# Tuning a minibinder against an EthD family reductase

The target is an EthD family reductase from Chloroflexota, possibly a single domain of it.

Target sequence: MYKLVIIVPRQSVIHSLQEHWPKFLHLAERMPGLVRESHTRPHTYLYGMQRLELIQEFYFPDLPALEAALLSDVGQAAGSMLQEITGGRVTVLIAEHMEASLPIEATDAA

Starting design, a helical minibinder of 78 residues: SSEATRREAYEALEDPEKMRLLLRVLSFLGMAPVAEVMEVLEESASGSSSSREAARAIVERALRRQDEREREVEAALQ

Here is the predicted structure of the unmutated complex.
Amino acid sequence: MYKLVIIVPRQSVIHSLQEHWPKFLHLAERMPGLVRESHTRPHTYLYGMQRLELIQEFYFPDLPALEAALLSDVGQAAGSMLQEITGGRVTVLIAEHMEASLPIEATDAA
Amino acid sequence: SSEATRREAYEALEDPEKMRLLLRVLSFLGMAPVAEVMEVLEESASGSSSSREAARAIVERALRRQDEREREVEAALQ
């Protein structure tokens, strides 16, 4: 599975980000081929130099599907909105996503 | 920082697959016109030798405009 990862650093104009983020999500959820989304808000800053406001992820079955979403009308509109609400202070990356369930439930199923 | 972003962008232009992904991301962010990006992507797929030069021009323009936008936002926050 592949994912589009959006990382927004902590910004001095946080109220504008919070005000407009739901509209961005509503639009981005319509991207063709989208199969899952994830929104992560850091709770406690423990160590490191980067301070993040949020991490948004959009999941696609494969890389061609993700590539097509980036060029789609909906994708273009969502990306333009993201640029507006973040003032361009955003990191965007494409990642391969792999996950597995842990077999811890086998001990409880007895 | 914008300097690290520039370096990573220029490094991506060395690899055709990374170049194509970068152009898609720039188009997604509204930093490059989608029609121009799609034209370069088609040239790249056909093996055109000029596609890297065209892609570099898109990237350089996008980064310059982003630097200007960041200065405008910073000034507005004063």
């Amino acid at each position: 599975m592949y994912k589009l990862v959006i990382i927004v650093p902590r910004q001095s104009v946080i109220h504008s980000l919070q005000e407009h983020w739901p509209k961005f999500l509503h639009l981005a959820e319509r991207m063709p081929g989208l199969v899952r989304e994830s929104h992560t808000r850091p709770h406690t800053y423990l160590y490191g130099m980067q301070r993040l406001e949020l991490i948004q992820e959009f999941y696609f079955p494969d890389l061609p599907a993700l590539e097509a979403a980036l060029l789609s009308d909906v994708g273009q509109a969502a990306g333009s909105m993201l640029q507006e609400i973040t003032g361009g202070r955003v990191t965007v990356l494409i990642a391969e996503h792999m996950e597995a369930s842990l077999p811890i439930e086998a001990t409880d199923a007895a | 920082s914008s300097e690290a972003t520039r370096r990573e962008a220029y490094e991506a232009l060395e690899d055709p697959e990374k170049m194509r992904l970068l152009l898609r991301v720039l188009s997604f962010l509204g930093m490059a016109p989608v029609a121009e990006v799609m034209e370069v992507l088609e040239e790249s797929a056909s093996g055109s030798s000029s596609s890297r030069e065209a892609a570099r021009a898109i990237v350089e323009r996008a980064l310059r405009r982003q630097d200007e936008r960041e200065r405008e936002v910073e000034a507005a926050l004063q």

All structures and rankings here are computational predictions, and none has been checked by experiment.

The binder lays helix 2 across the target. Its L21 meets target E67 and I94, its R24 lies along target E67, L70 and L71, and its V25 and L29 rest on the target strand at V92. Binder F28 sits among target L4, L70, G75 and G79, while binder S27 hydrogen bonds to target Q76. From helix 3, binder V34 leans on the same glutamine, and from helix 4, binder Q66 hydrogen bonds to target Q83.

Each mutant is built on the current lead, initially this design, and its substitutions carry forward only if it ranks higher.

## 1. L29N

L29N ranks far lower than the starting design. Binder L29 covers target V92, and asparagine offers a polar amide of similar size instead. Losing that hydrophobic contact is a plausible cause, though the mutant cannot be placed reliably on the target.

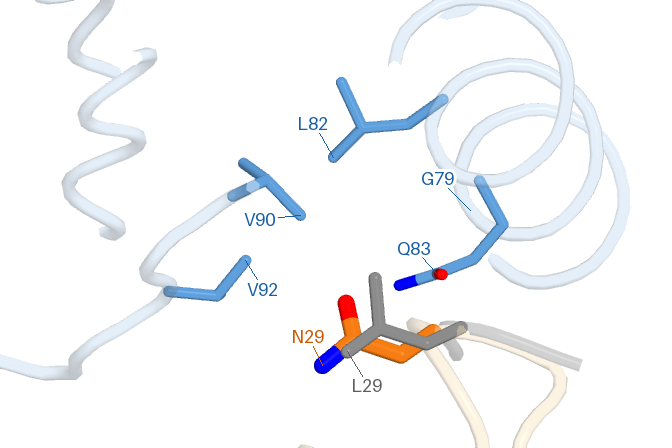
Binder L29N, with the old side chain in gray, the new one in orange, and target G79, L82, Q83, V90 and V92 in blue. Only one of the repeated predictions is pictured each time, with dashes for its possible hydrogen bonds; the discussion ignores those that don't recur across predictions.

## 2. V34R

V34R ranks far higher and becomes the current lead. Valine on helix 3 touches only target Q76. Arginine keeps that contact, lies against target L71, hydrogen bonds to its backbone and forms a salt bridge with target D73. A long aliphatic stem with a positive tip appears well suited to this patch, where a leucine sits near an acid.

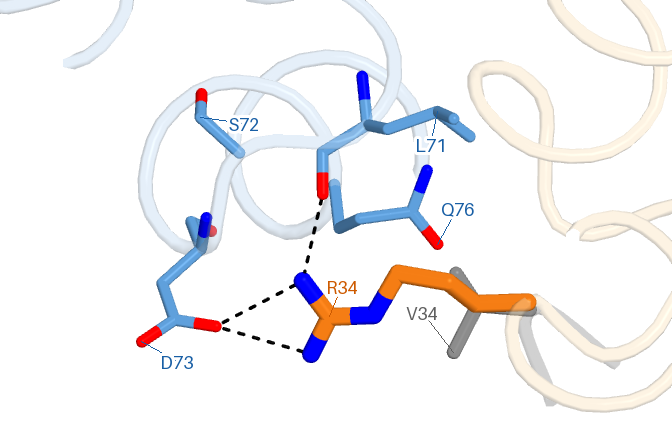
Binder V34R with target L71, S72, D73 and Q76.

## 3. L41Y

With L41Y, the design ranks lower than the current lead. The helix 3 leucine only grazes target L71, and tyrosine finds no lasting partner. Binder R20 and R24 both gain salt bridges to target E67, so the contacts do not readily explain the drop.

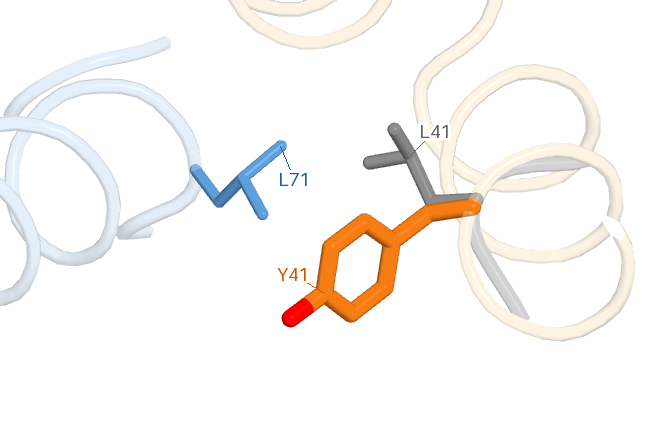
Binder L41Y with target L71.

## 4. R24I

R24I ranks about level with the current lead and is not kept. Isoleucine gives up arginine's hydrogen bond to the backbone of target E67 but still lies against target E67, L70 and L71. This suggests that nonpolar packing is enough at this position.

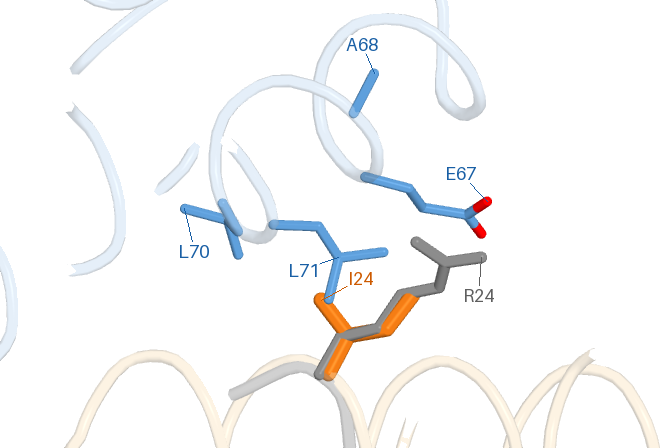
Binder R24I with target E67, A68, L70 and L71.

## 5. R24Q+S27T+F28L+R69K

R24Q+S27T+F28L+R69K ranks far lower, and its placement is uncertain. Leucine may underfill the site of the binder's F28 ring, which in the current lead also reaches target L82. The neighboring contacts to target E67 and Q76 are at stake too, so no single substitution can be blamed.

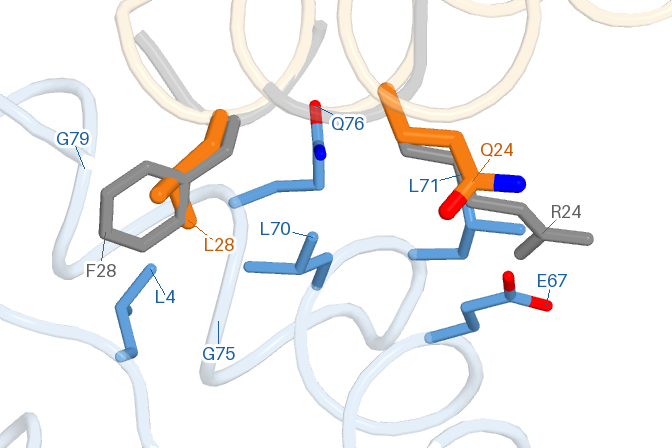
Binder F28L and R24Q with target L4, E67, L70, L71, G75, Q76 and G79.

## 6. L21F+R24H+S27P+R69E

The ranking is far lower for L21F+R24H+S27P+R69E, and no dependable arrangement emerges. Proline may distort helix 2 where binder S27 bonds to target Q76. Phenylalanine could also crowd the spot that binder L21 occupies against target L63, E67 and I94.

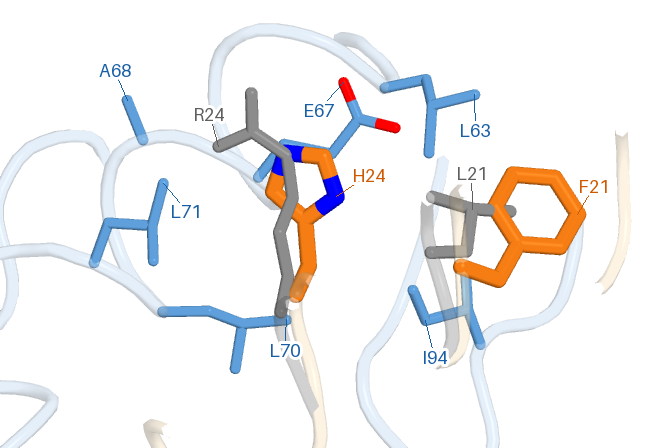
Binder R24H and L21F with target L63, E67, L70, L71 and I94.

## 7. R24Q+V25L+S27G+R69I

R24Q+V25L+S27G+R69I also ranks far lower. Binder Q24 hydrogen bonds to target E67 but leaves target L70 and L71, while binder L25 trades target V92 for L70 and I94. Glycine loses serine's bonds to target Q76 and may loosen the helix. Binder I69 stays peripheral, so the reworked helix 2 is the likelier cause.

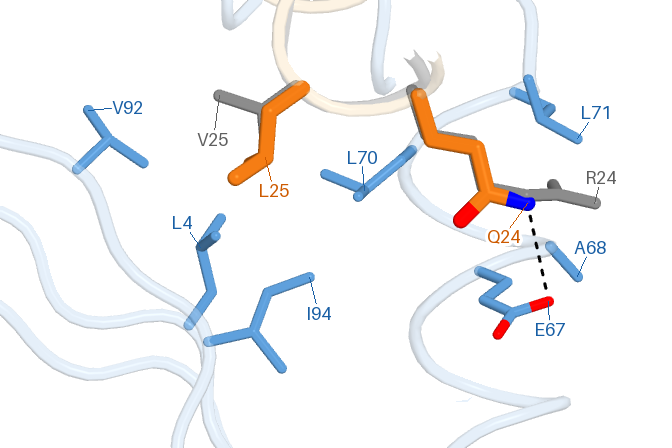
Binder R24Q and V25L with target E67, L70, L71, V92 and I94.

## 8. R24L+V25L+S27V+L29Y

Combining R24L+V25L+S27V+L29Y gives a far lower rank. Binder Y29 spreads over target L82, Q83, G88, V90 and V92. However, binder L24 misses target L70, and the hydrogen bonds from binder positions 27 and 66 to target Q76 and Q83 disappear. The ring's wider reach apparently does not make up for these losses.

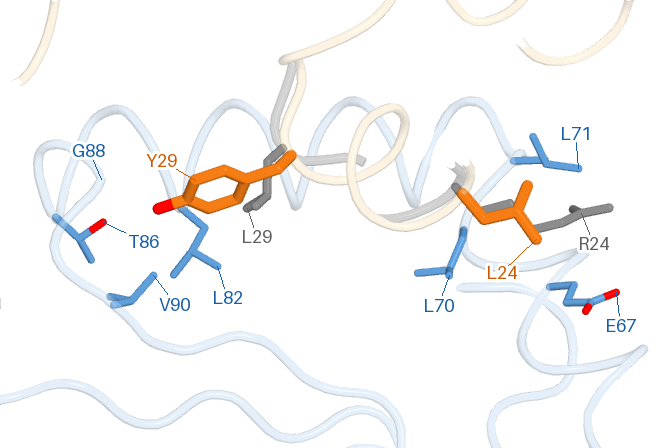
Binder L29Y and R24L with target E67, L70, L71, L82, G88 and V90.

## 9. V25A+L29Y+R34H+L41F

V25A+L29Y+R34H+L41F ranks far lower, with no trustworthy model of the complex. Both binder residues over target V92 change size, one shrinking and one growing. Histidine, shorter than arginine and mostly neutral, is also unlikely to preserve the salt bridge to target D73.

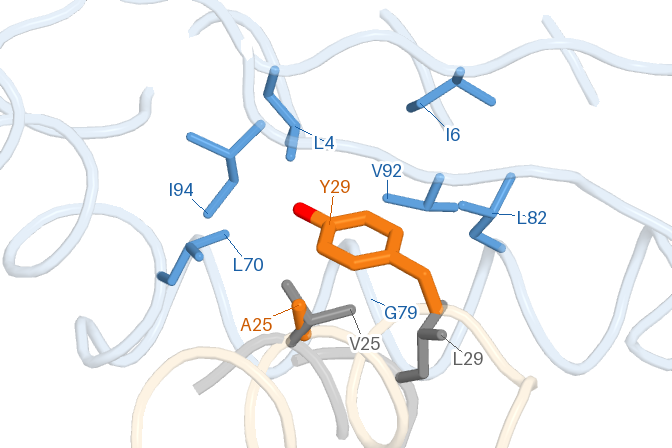
Binder L29Y and V25A with target L4, I6, L70, G79, L82, V92 and I94.

## 10. R24I+R34L+E53A+Q66F

R24I+R34L+E53A+Q66F comes out lower than the current lead. Binder L34 retains target Q76 but loses target L71 and D73, and binder F66 loses the bond to target Q83. Binder position 53 is off the interface. Since R24I alone changes little, removing the arginine at 34 is a reasonable suspect, though it is not isolated here.

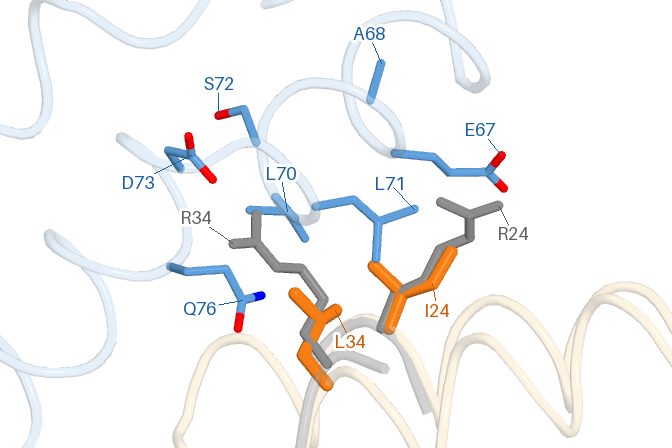
Binder R24I and R34L with target E67, L70, L71, D73 and Q76.

## 11. Q66R

Q66R leaves the rank essentially unchanged, so the current lead stands. The helix 4 glutamine's hydrogen bond to target Q83 disappears, and arginine makes no stable contact in its place. That bond seems dispensable.

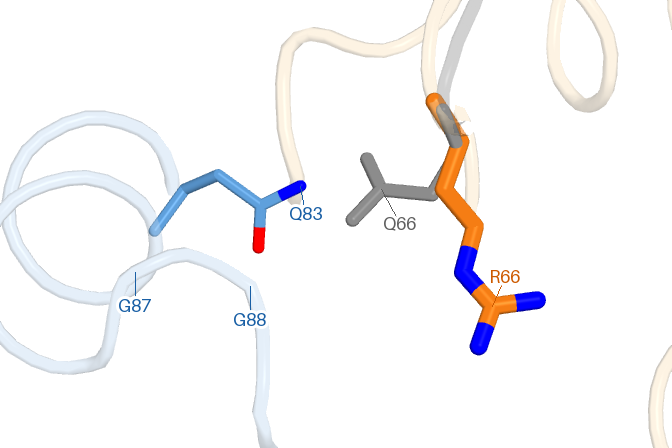
Binder Q66R with target Q83, G87 and G88.

## 12. L29G

L29G ranks far lower. Glycine makes a backbone hydrogen bond to target Q83 but has no side chain to cover target V92, which binder F28 now touches. Together with L29N, this points to a need for hydrophobic bulk here. Glycine's flexibility may add to the cost.

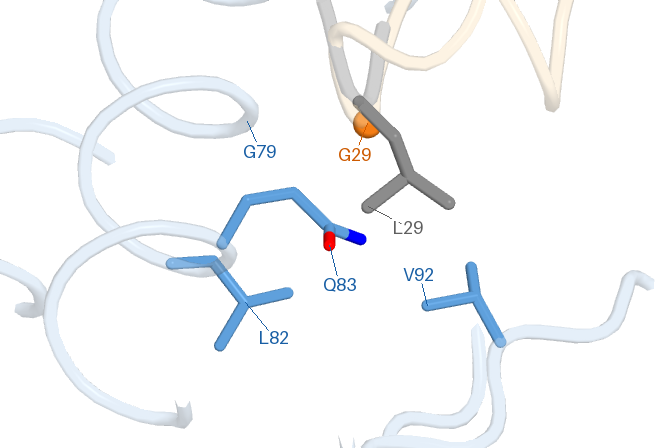
Binder L29G with target G79, L82, Q83 and V92.

## 13. R24N+V25Y+F28A+M31Q

R24N+V25Y+F28A+M31Q lands far lower, and its contacts cannot be read reliably. Alanine removes the binder's F28 ring, asparagine offers target L70 and L71 little nonpolar surface, and tyrosine may be too bulky beside target V92. Any of these could unseat helix 2.

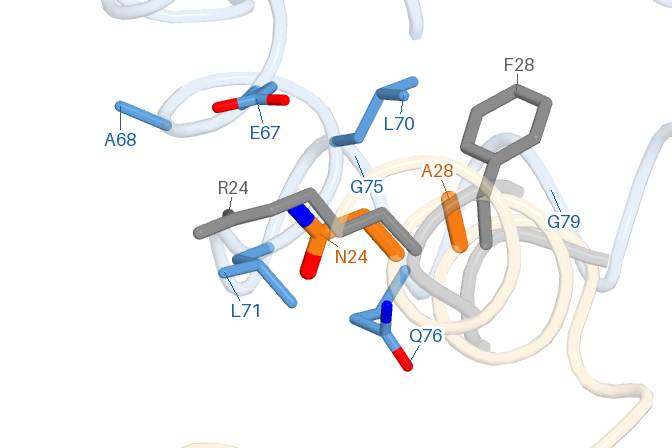
Binder F28A and R24N with target E67, L70, L71, G75, Q76 and G79.

## 14. V25F+F28L+R34E+L41K

V25F+F28L+R34E+L41K likewise ranks far lower, without a well-defined position on the target. Glutamate would bring a negative charge toward target D73, where arginine forms a salt bridge. Repulsion is plausible, but so is a poor fit from enlarging binder residue 25 while shrinking residue 28.

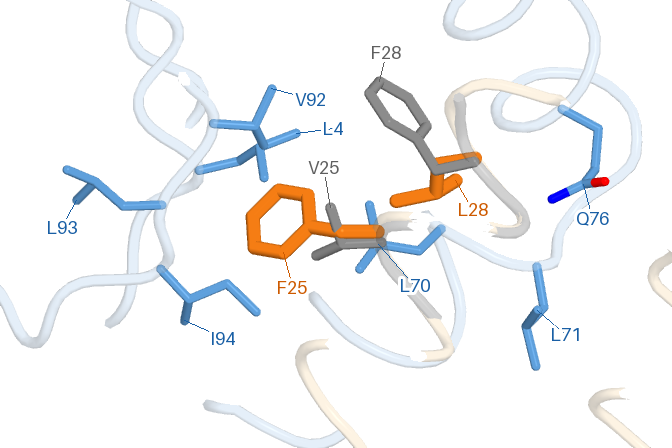
Binder F28L and V25F, overlaid on the earlier design's pose, with target L4, L70, L71, Q76, V92 and I94.

## 15. S27T+F28W+L29F+R34K

S27T+F28W+L29F+R34K ranks lower. Binder T27 keeps the bonds to target Q76, and binder W28 adds target I6 and V92 along with hydrogen bonds to the backbone of target G75 and S80. Binder F29, however, leaves target V92 for L82, Q83, G88 and V90, and binder K34 lacks the salt bridge to target D73 despite its charge. Those losses may outweigh the tryptophan's added contacts.

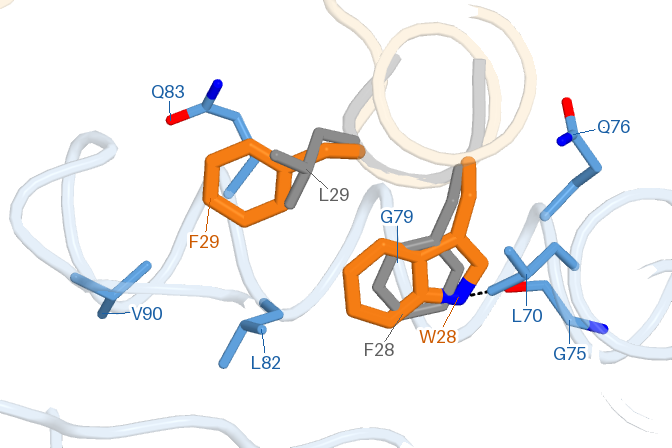
Binder F28W and L29F with target L70, G75, Q76, G79, L82, Q83 and V90.

## 16. E8T+R24I+S27A+L77N

E8T+R24I+S27A+L77N ranks higher and takes over as the current lead. Binder I24 covers target E67, L70 and L71, and binder A27 keeps the backbone hydrogen bond to target Q76 while losing the side-chain one. Binder positions 8 and 77 stay off the interface.

Binder R20 gains a salt bridge to target E67, but that also appears in lower-ranked mutants. Alanine may steady helix 2, although the contacts do not settle where the gain comes from.

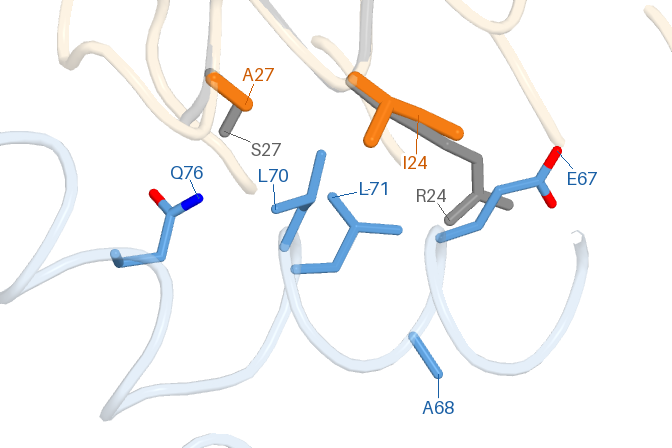
Binder R24I and S27A with target E67, A68, L70, L71 and Q76.

## 17. E17K+I24L+L29R+R34Q

Against the new lead, E17K+I24L+L29R+R34Q ranks far lower. Binder K17 loses a faint contact with target L63, and binder L24 again misses target L70. Binder R29 bonds to the backbone of target G88 but brings charge near hydrophobic target V92. Binder Q34 still bonds to the backbone of target L71, without the salt bridge to target D73. Several of these changes probably contribute.

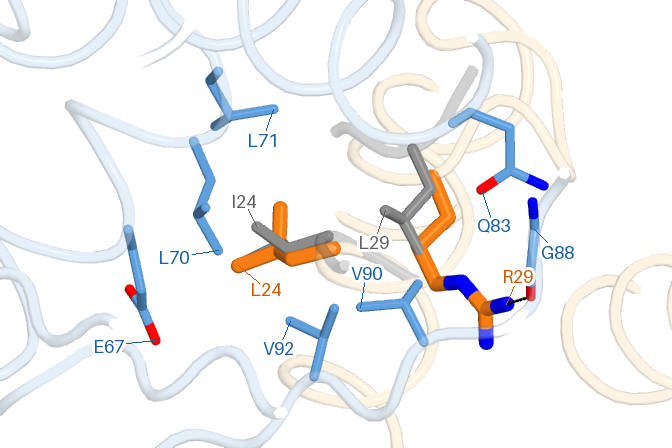
Binder L29R and I24L with target E67, L70, L71, G88, V90 and V92.

## 18. M31L+M38L+R69I+Q78N

M31L+M38L+R69I+Q78N ranks higher and is kept. On helix 3, binder L38 settles against target L71, which methionine only brushes, and on helix 4, binder V73 now meets target G87. Binder L31 and I69 remain at the fringe near target Q83, and binder N78 has no regular partner. Closer packing at the edges may explain the gain, which belongs to the set as a whole.

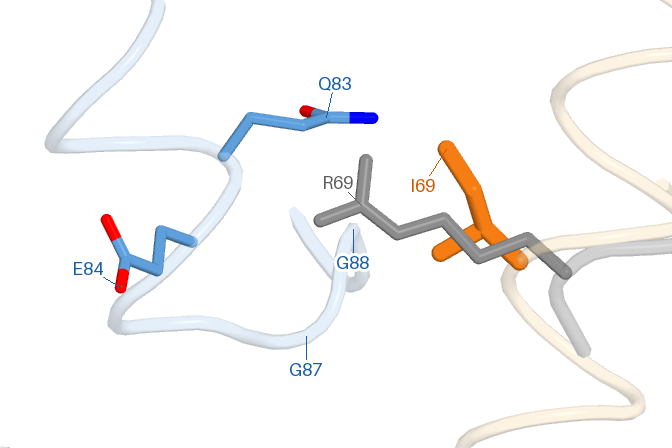
Binder R69I with target Q83, E84, G87 and G88.

## The final design

Mutant 18 is the best overall and ranks far higher than the start. It carries E8T+R24I+S27A+M31L+V34R+M38L+R69I+L77N+Q78N.

Final sequence: SSEATRRTAYEALEDPEKMRLLLIVLAFLGLAPRAEVLEVLEESASGSSSSREAARAIVERALRRQDEIEREVEAANN

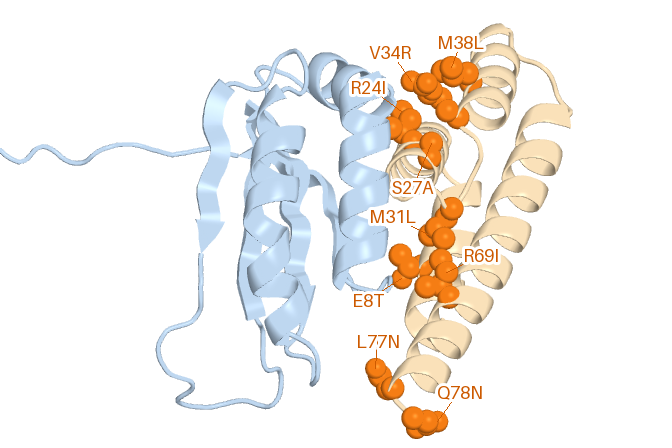
The final complex, with the target in pale blue, the binder in pale orange and the side chains that differ from the start as orange spheres.

## What this target wants from a binder

The predictions favor a hydrophobic face on binder helix 2: L21 by target I94, I24 along target L70 and L71, V25 and L29 on target V92, and F28 among target L4, L70, G75, G79 and L82. Support is most direct for leucine at 29. Arginine serves about as well as isoleucine at binder position 24, and position 27 accepts serine or alanine, both keeping a backbone bond to target Q76.

On helix 3, they favor arginine at 34, which engages target L71, D73 and Q76 and gives the only gain traced to a single substitution. Leucine at binder position 38 appears to suit target L71, while the hydrogen bond from binder Q66 seems optional.

The predictions argue against asparagine or glycine at binder position 29 and tyrosine at 41. Less directly, since the evidence comes from combined substitutions, they disfavor replacing binder V25, F28 or R34, placing proline or glycine at 27, and putting an aromatic or charged side chain at 29.